User: The target is an archaeal thioredoxin-like fold domain-containing protein, possibly just one domain of it. What site does it offer this 84-residue minibinder?

Target: MKIEVLVIGCAKCKRLERNIEQALQELGMEEEIERIEDIEEIKKRGTMRVPILYINGEMKAVGMVPSVEDIKAMLTSASG

Starting binder: SRERRDLRRLRRAEREVKRLFRRVKLPAYRKRAEFYVEGMEEGMRELRGAGLSRRVVARRLKDDAEDLVVDLKEILEEEAAALN

Computed backbone of the complex, before any changes:
């Protein structure tokens, strides 16, 4: 499983990272989060909206912070 | 009403965003501030077009604008530290 976040240290970005970490902890999963933090690289994805969450290359959230429960559901689905 | 309160807070946050943005001077910090503002504007346009109820839109716009105020204050703090 590949978890990738596009973040630049904004308030929403920090909340997303916390929620992912909590979701992983609650599921007992040890997954690494790959962070892309460069503005120019994020712009290459065609948007200025952050944070962005990808799981296995699929965009799960853009410019918003899913709840811990929503993220747990995403992680469970990707594990199957 | 809650919607009316959210809209008032949104307008206040938008004014504060303009005020804070004008204070960012150093090029690297200004580039980051511009990216945040452009991203928020893009997101606000999408929220307004998403078919959500007016109350939900007002709440989300207010939250996004207030988050941006926090972000710009943080940029200004980092800039001030860099100038010292």
């Amino acid at each position: 499983m590949k978890i990738e976040v596009l973040v630049i240290g904004c308030a929403k970005c920090k909340r997303l990272e916390r929620n992912i970490e909590q979701a992983l902890q609650e599921l007992g999963m040890e997954e690494e989060i790959e962070r892309i933090e460069d503005i120019e690289e994020i712009k290459k994805r065609g948007t200025m909206r952050v944070p962005i969450l990808y799981i296995n290359g699929e965009m799960k959230a853009v410019g918003m912070v899913p709840s811990v429960e929503d993220i747990k559901a995403m992680l469970t689905s990707a594990s199957g | 009403s809650r919607e009316r309160r959210d809209l008032r807070r949104l307008r206040r946050a938008e004014r504060e965003v303009k005020r804070l943005f004008r204070r960012v001077k150093l090029p690297a910090y200004r580039k980051r501030a511009e990216f945040y503002v452009e991203g928020m504007e893009e997101g606000m346009r999408e929220l307004r077009g998403a078919g959500l109820s007016r109350r939900v839109v007002a709440r989300r716009l207010k939250d996004d604008a207030e988050d941006l105020v926090v972000d710009l204050k943080e940029i200004l703090e980092e800039e001030a530290a860099a100038l010292n």

Advisor: The target offers a hydrophobic patch of Ile8, Ile39, Ile42, Met48 and Val50, bordered by Glu40, Lys43 and Arg49, which faces the binder's second helix. The binder's third helix meets target Cys10, Ala11 and the basic Lys12, Lys14 and Arg15. All structures and binding outcomes here are computed, not measured.

User: Call the best design so far the template. How does Phe35Tyr/Asp64Asn/Asp71Gly affect binding?

Advisor: Very unfavourably: predicted binding suffers greatly. In the template, Phe35 sits in the hydrophobic patch, Asp64 pairs with target Lys12, and Asp71 hydrogen-bonds to the backbone of target Ala11. This design cannot be placed reliably, and no single mutation can be blamed.

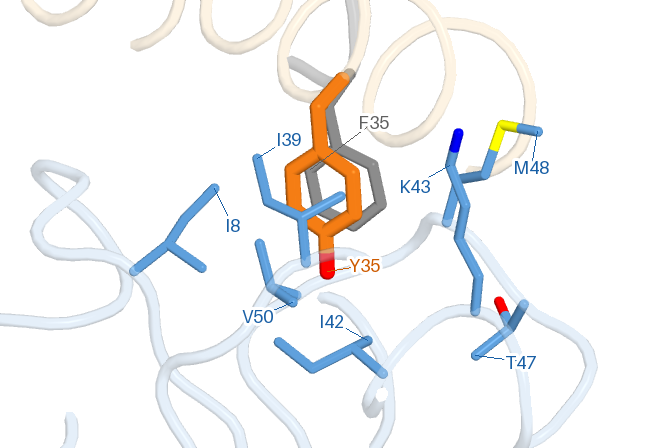
Phe35Tyr overlaid on the template's pose, with the old side chain gray, the new one orange, and target residues including Ile8, Ile39 and Met48 blue. Here and below, any dashes link polar atoms that lie close in one sampled model; the text follows the consensus of the predictions, so the two can differ.

User: Is Phe35Leu/Gly39Gln/Glu42Asp beneficial, detrimental or neutral?

Advisor: Detrimental, by prediction. The template's Gly39 grazes target Met48 and Arg49, while its Glu42 hydrogen-bonds to target Thr47 and the Met48 backbone. Shrinking Phe35 and Glu42 while enlarging Gly39 may spoil the fit, but there is no dependable pose to check.

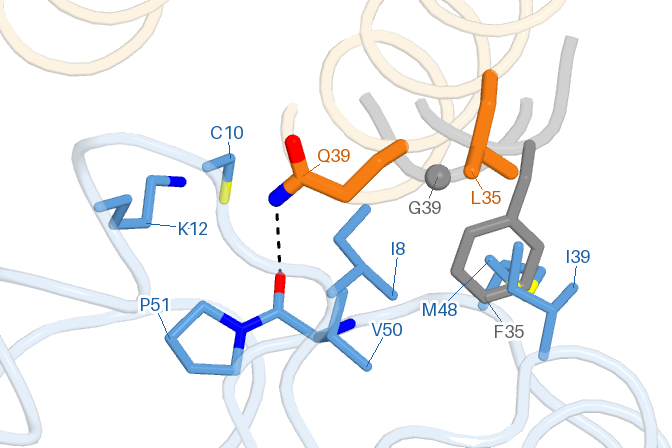
Phe35Leu and Gly39Gln with target residues including Ile8, Met48 and Val50.

User: Up, down or flat: where does Tyr36Leu take binding?

Advisor: Up, in the prediction, making this the template. Tyrosine touches target Ile8 and Cys10 and hydrogen-bonds to the Ile8 backbone; leucine keeps only the packing against Ile8. The contacts alone don't explain the gain, though leucine may fit more comfortably.

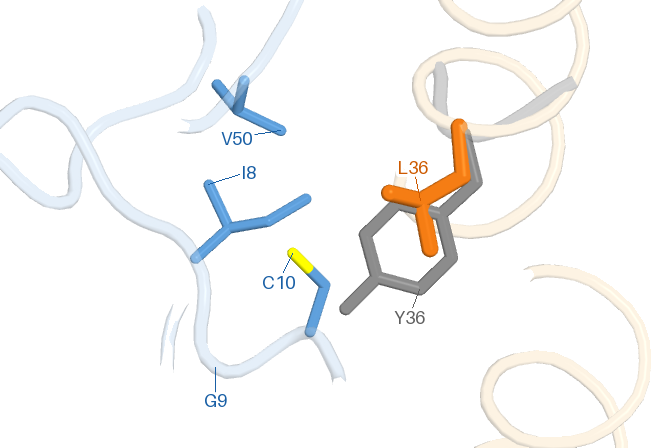
Tyr36Leu with target Ile8, Gly9, Cys10 and Val50.

User: Does Phe35Tyr/Glu38Ile/Glu46Lys weaken or strengthen the grip?

Advisor: It weakens the predicted grip. Binder Tyr35 gains a hydrogen bond to the target's Met48 backbone but loses target Ile42, and Ile38 rests on Met48 as glutamate does. Binder Lys46 replaces a salt bridge to target Arg49 with a like charge. Repulsion is a plausible cause, though it is not isolated.

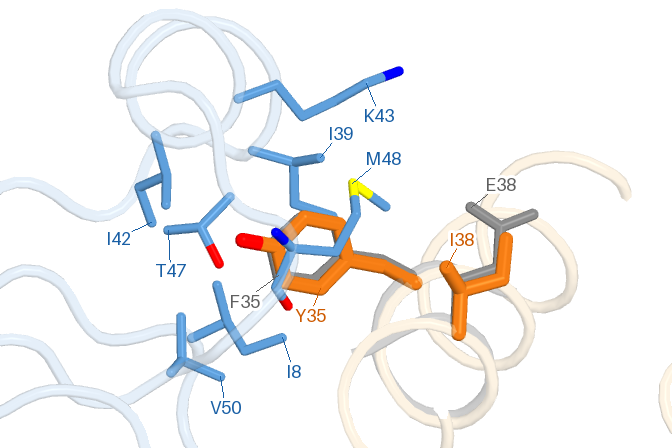
Phe35Tyr and Glu38Ile with target residues including Ile42 and Met48.

User: Could Arg32Val/Gly39Ser/Glu42Tyr give a tighter hold?

Advisor: No, a much looser hold is predicted. Binder Val32 only brushes target Ile39, where arginine packs. Ser39 adds a hydrogen bond to the target's Met48 backbone, but Tyr42 drops glutamate's bonds to that backbone and Thr47. Binder Phe35 and Glu46 also lose packing against target Ile42 and Arg49 respectively, suggesting a shifted helix.

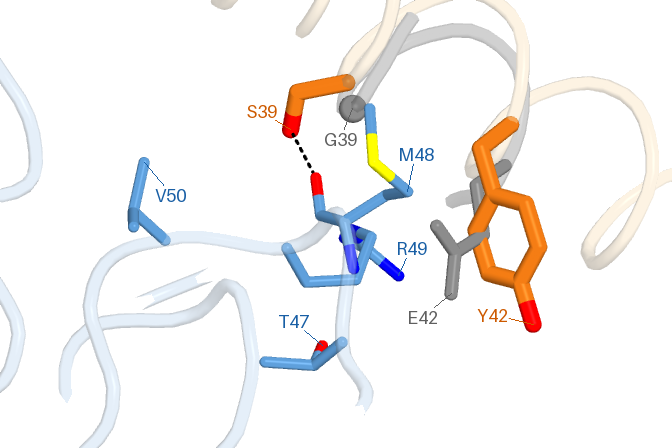
Glu42Tyr and Gly39Ser with target Thr47, Met48, Arg49 and Val50.

User: Characterise the effect of Lys31Tyr.

Advisor: Favourable: predicted binding improves, and Tyr31 joins Leu36 in the template. Lysine's salt bridge with target Glu40 becomes a hydrogen bond, and the ring lies against target Ile39. Tyrosine probably suits this border between polar and hydrophobic surface.

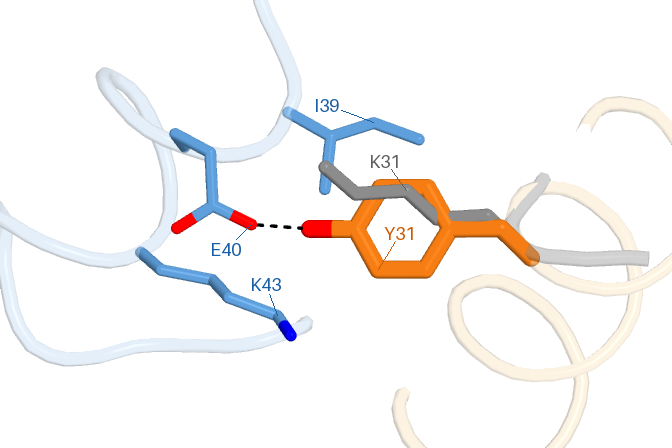
Lys31Tyr with target Ile39, Glu40 and Lys43.

User: Choose a label for Glu46Asp: beneficial, detrimental or neutral.

Advisor: Neutral, as predicted binding hardly moves, so the template keeps Glu46. The shorter aspartate loses the packing against target Arg49 but retains the salt bridge, suggesting that charge matters more than length.

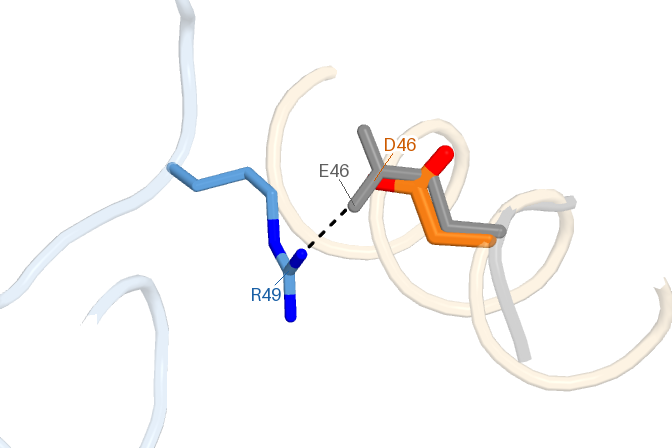
Glu46Asp with target Arg49.

User: Is binding up, down or flat with Asp71Tyr?

Advisor: Far down, by prediction. Tyrosine touches target Cys10 and Lys12 but loses aspartate's hydrogen bond to the Ala11 backbone. Salt bridges from binder Asp67 to target Arg15 and from binder Glu74 to target Lys14 also disappear, as though the ring pushes the helix away.

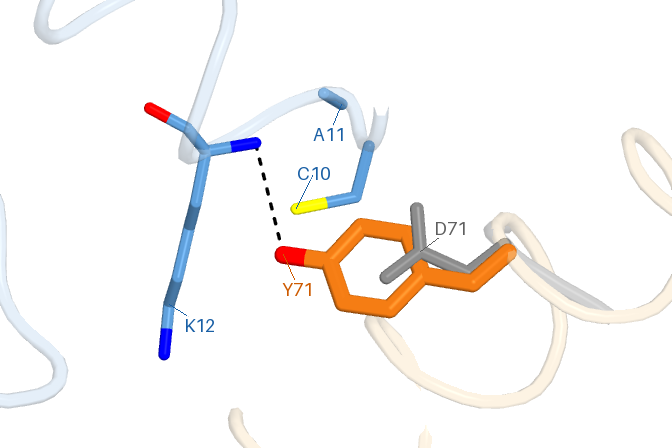
Asp71Tyr with target Cys10, Ala11 and Lys12.

User: Does Gly39Ala weaken or strengthen the grip?

Advisor: It weakens the modelled grip. The added methyl presses on target Met48, but binder Glu42 loses its hydrogen bonds and Phe35 loses target Ile42. Glycine's lack of a side chain probably lets the helix lie close to this loop.

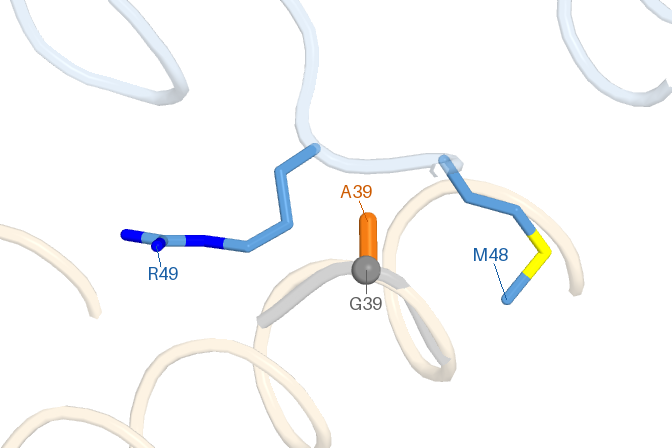
Gly39Ala with target Met48 and Arg49.

User: Could Asp71Leu tighten the hold?

Advisor: No, the predicted hold is far looser, and no reliable pose emerges. Leucine branches like aspartate, but its side chain has no charge and cannot accept a hydrogen bond from target Ala11, which may explain the loss.

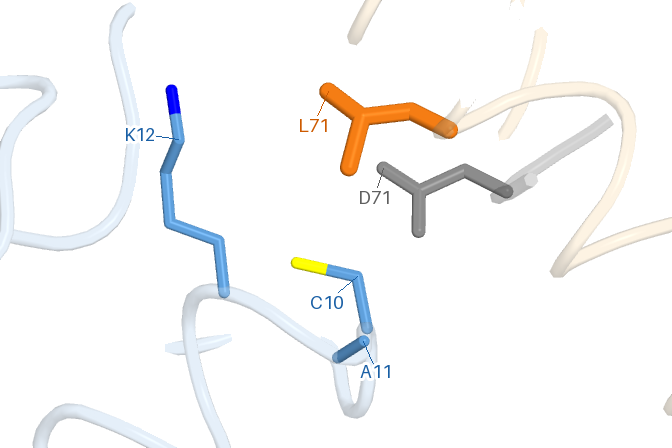
Asp71Leu with target Cys10, Ala11 and Lys12.

User: What is the effect of Asp64Met?

Advisor: Strongly unfavourable: computed binding suffers badly. Methionine gives up the salt bridge to target Lys12 and merely skims target Arg49. Binder Asp67 also loses target Arg15, and Glu46 its packing against Arg49. The acid may help seat the third helix on this basic surface.

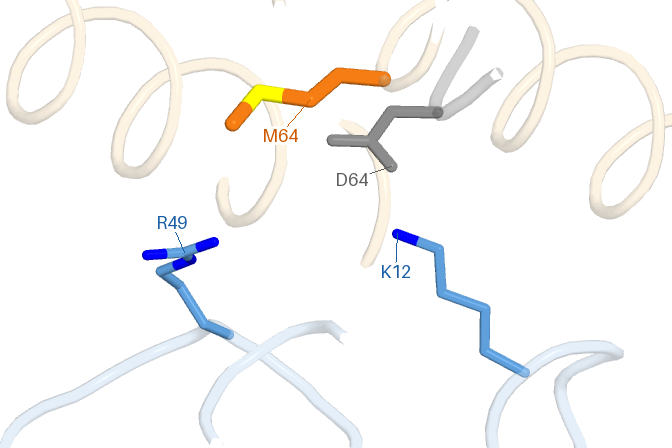
Asp64Met with target Lys12 and Arg49.

User: Beneficial, detrimental or neutral: which is Leu36Val?

Advisor: Detrimental, in the prediction. Valine scarcely reaches target Ile8, where leucine packs, and binder Glu42 loses its bond to the target's Met48 backbone. Valine's shorter reach and poorer helix-forming tendency may both contribute.

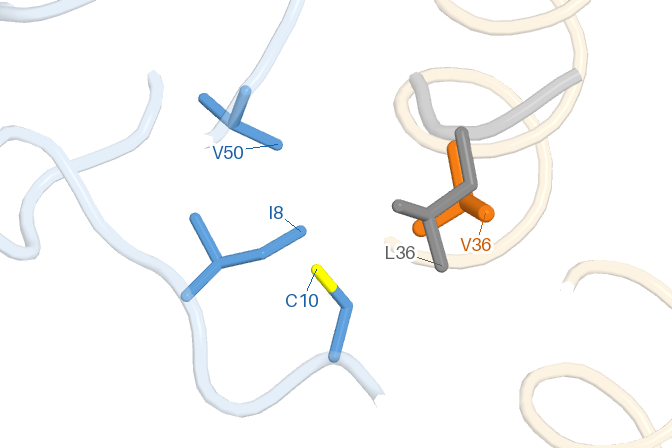
Leu36Val with target Ile8, Cys10 and Val50.

User: Up, down or flat for Asp71Asn?

Advisor: Predicted binding goes sharply down. Asparagine keeps the contact with target Cys10 and the bond to Ala11, so those don't explain it. Elsewhere, binder Arg60 comes near the like-charged target Arg49. The missing negative charge is a likely cause: target Ala11 begins a helix rich in basic residues, a setting that favours an acid.

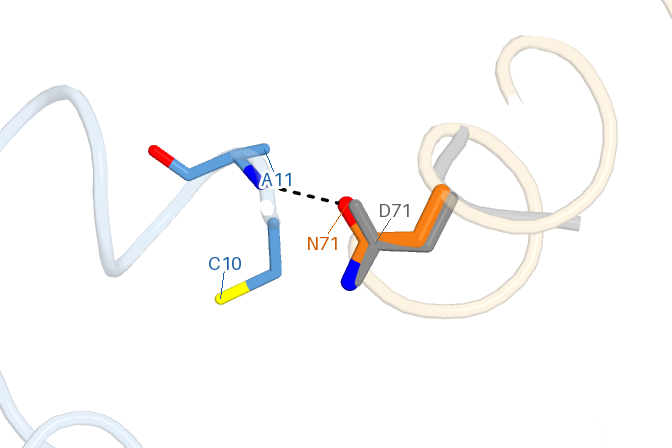
Asp71Asn with target Cys10 and Ala11.

User: Does Glu46Asp/Val70Met/Asp71Ser weaken or strengthen the grip?

Advisor: It is predicted to weaken it. Binder Asp46 still pairs with target Arg49, and Ser71 keeps aspartate's contacts. Binder Met70 and Leu36 even gain packing, against target Ala11 and Cys10 respectively. Since Glu46Asp alone is neutral, the lost charge at 71 is again suspect, though Val70Met cannot be ruled out.

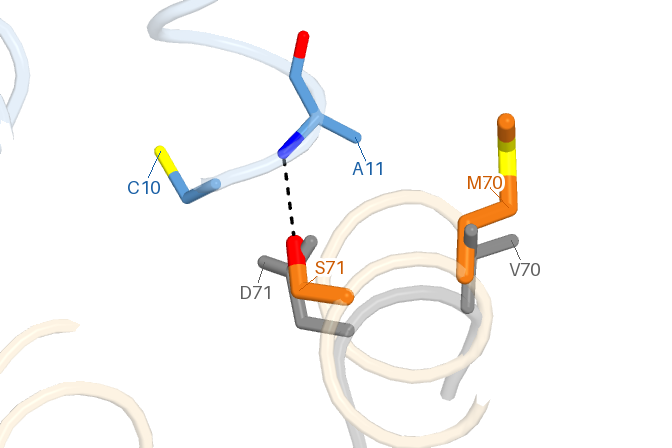
Asp71Ser and Val70Met with target Cys10 and Ala11.

User: Could Glu38Gln give a tighter hold?

Advisor: No, the expected hold stays similar, and the template is unchanged. Both side chains lean on target Met48, so the charge here seems dispensable.

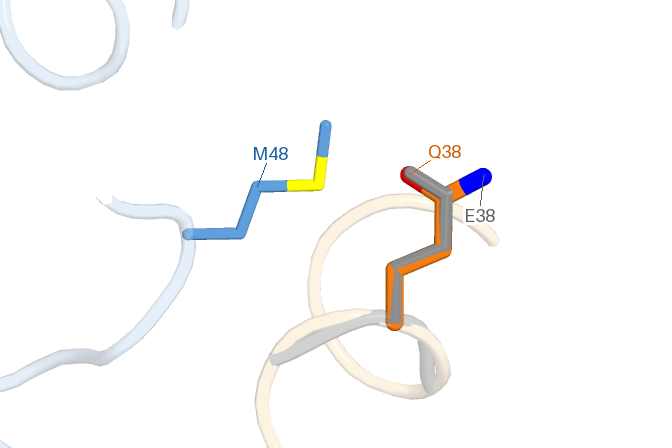
Glu38Gln with target Met48.

User: Characterise the effect of Glu38Met/Glu46Asp/Lys62Arg.

Advisor: Favourable: predicted binding improves, and this becomes the template. Binder Met38 keeps the contact with target Met48, Asp46 keeps the bridge to target Arg49, and neither residue at 62 touches the target consistently. Binder Asp63 gains a salt bridge to target Lys12. That bridge or a more hydrophobic partner for Met48 may help, but neither is isolated.

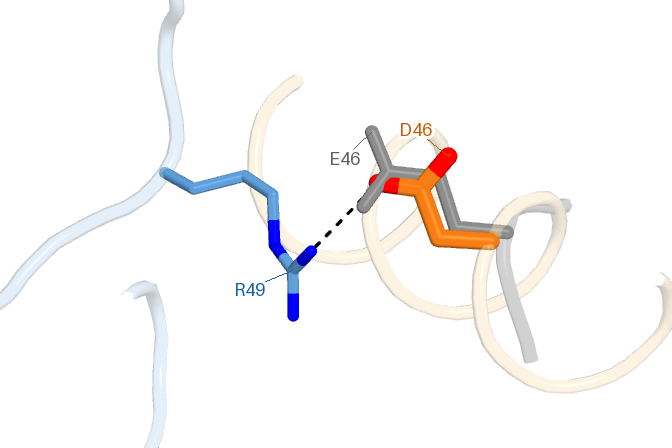
Glu46Asp with target Arg49.

User: Which design is best overall?

Advisor: The one carrying Lys31Tyr/Tyr36Leu/Glu38Met/Glu46Asp/Lys62Arg. It is predicted to bind far better than the start, with a confidently modelled interface.

Final binder: SRERRDLRRLRRAEREVKRLFRRVKLPAYRYRAEFLVMGMEEGMRDLRGAGLSRRVVARRLRDDAEDLVVDLKEILEEEAAALN

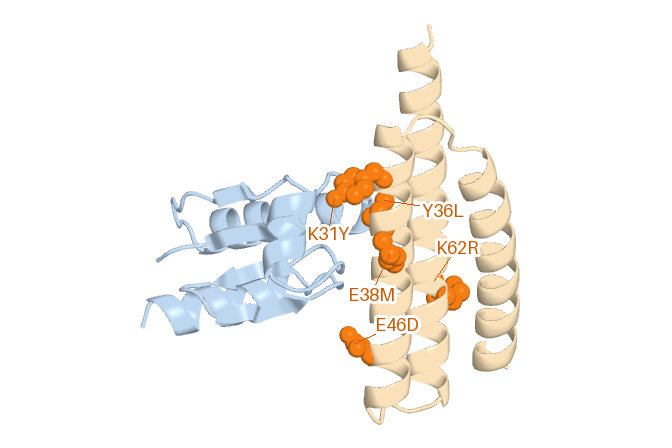
The final complex, with the target pale blue, the binder pale orange and side chains that differ from the start as orange spheres.

User: What does this target want from a binder?

Advisor: On the second helix, the predictions favour Phe35 in the hydrophobic patch, Leu36 against target Ile8, and Tyr31 spanning target Ile39 and Glu40. They favour tiny Gly39 and hydrogen-bonding Glu42 beside the target's Met48 loop, and either acid at 46 facing target Arg49. Binder position 38 is more tolerant, with methionine in the best design.

On the third helix, they favour acids at 63, 64, 67 and 74 facing the target's basic residues, and Asp71 at the backbone of target Ala11. They argue most clearly against removing the charge at binder positions 64 or 71, and also against enlarging Gly39, shortening Leu36 and, less certainly, putting a positive charge at 46.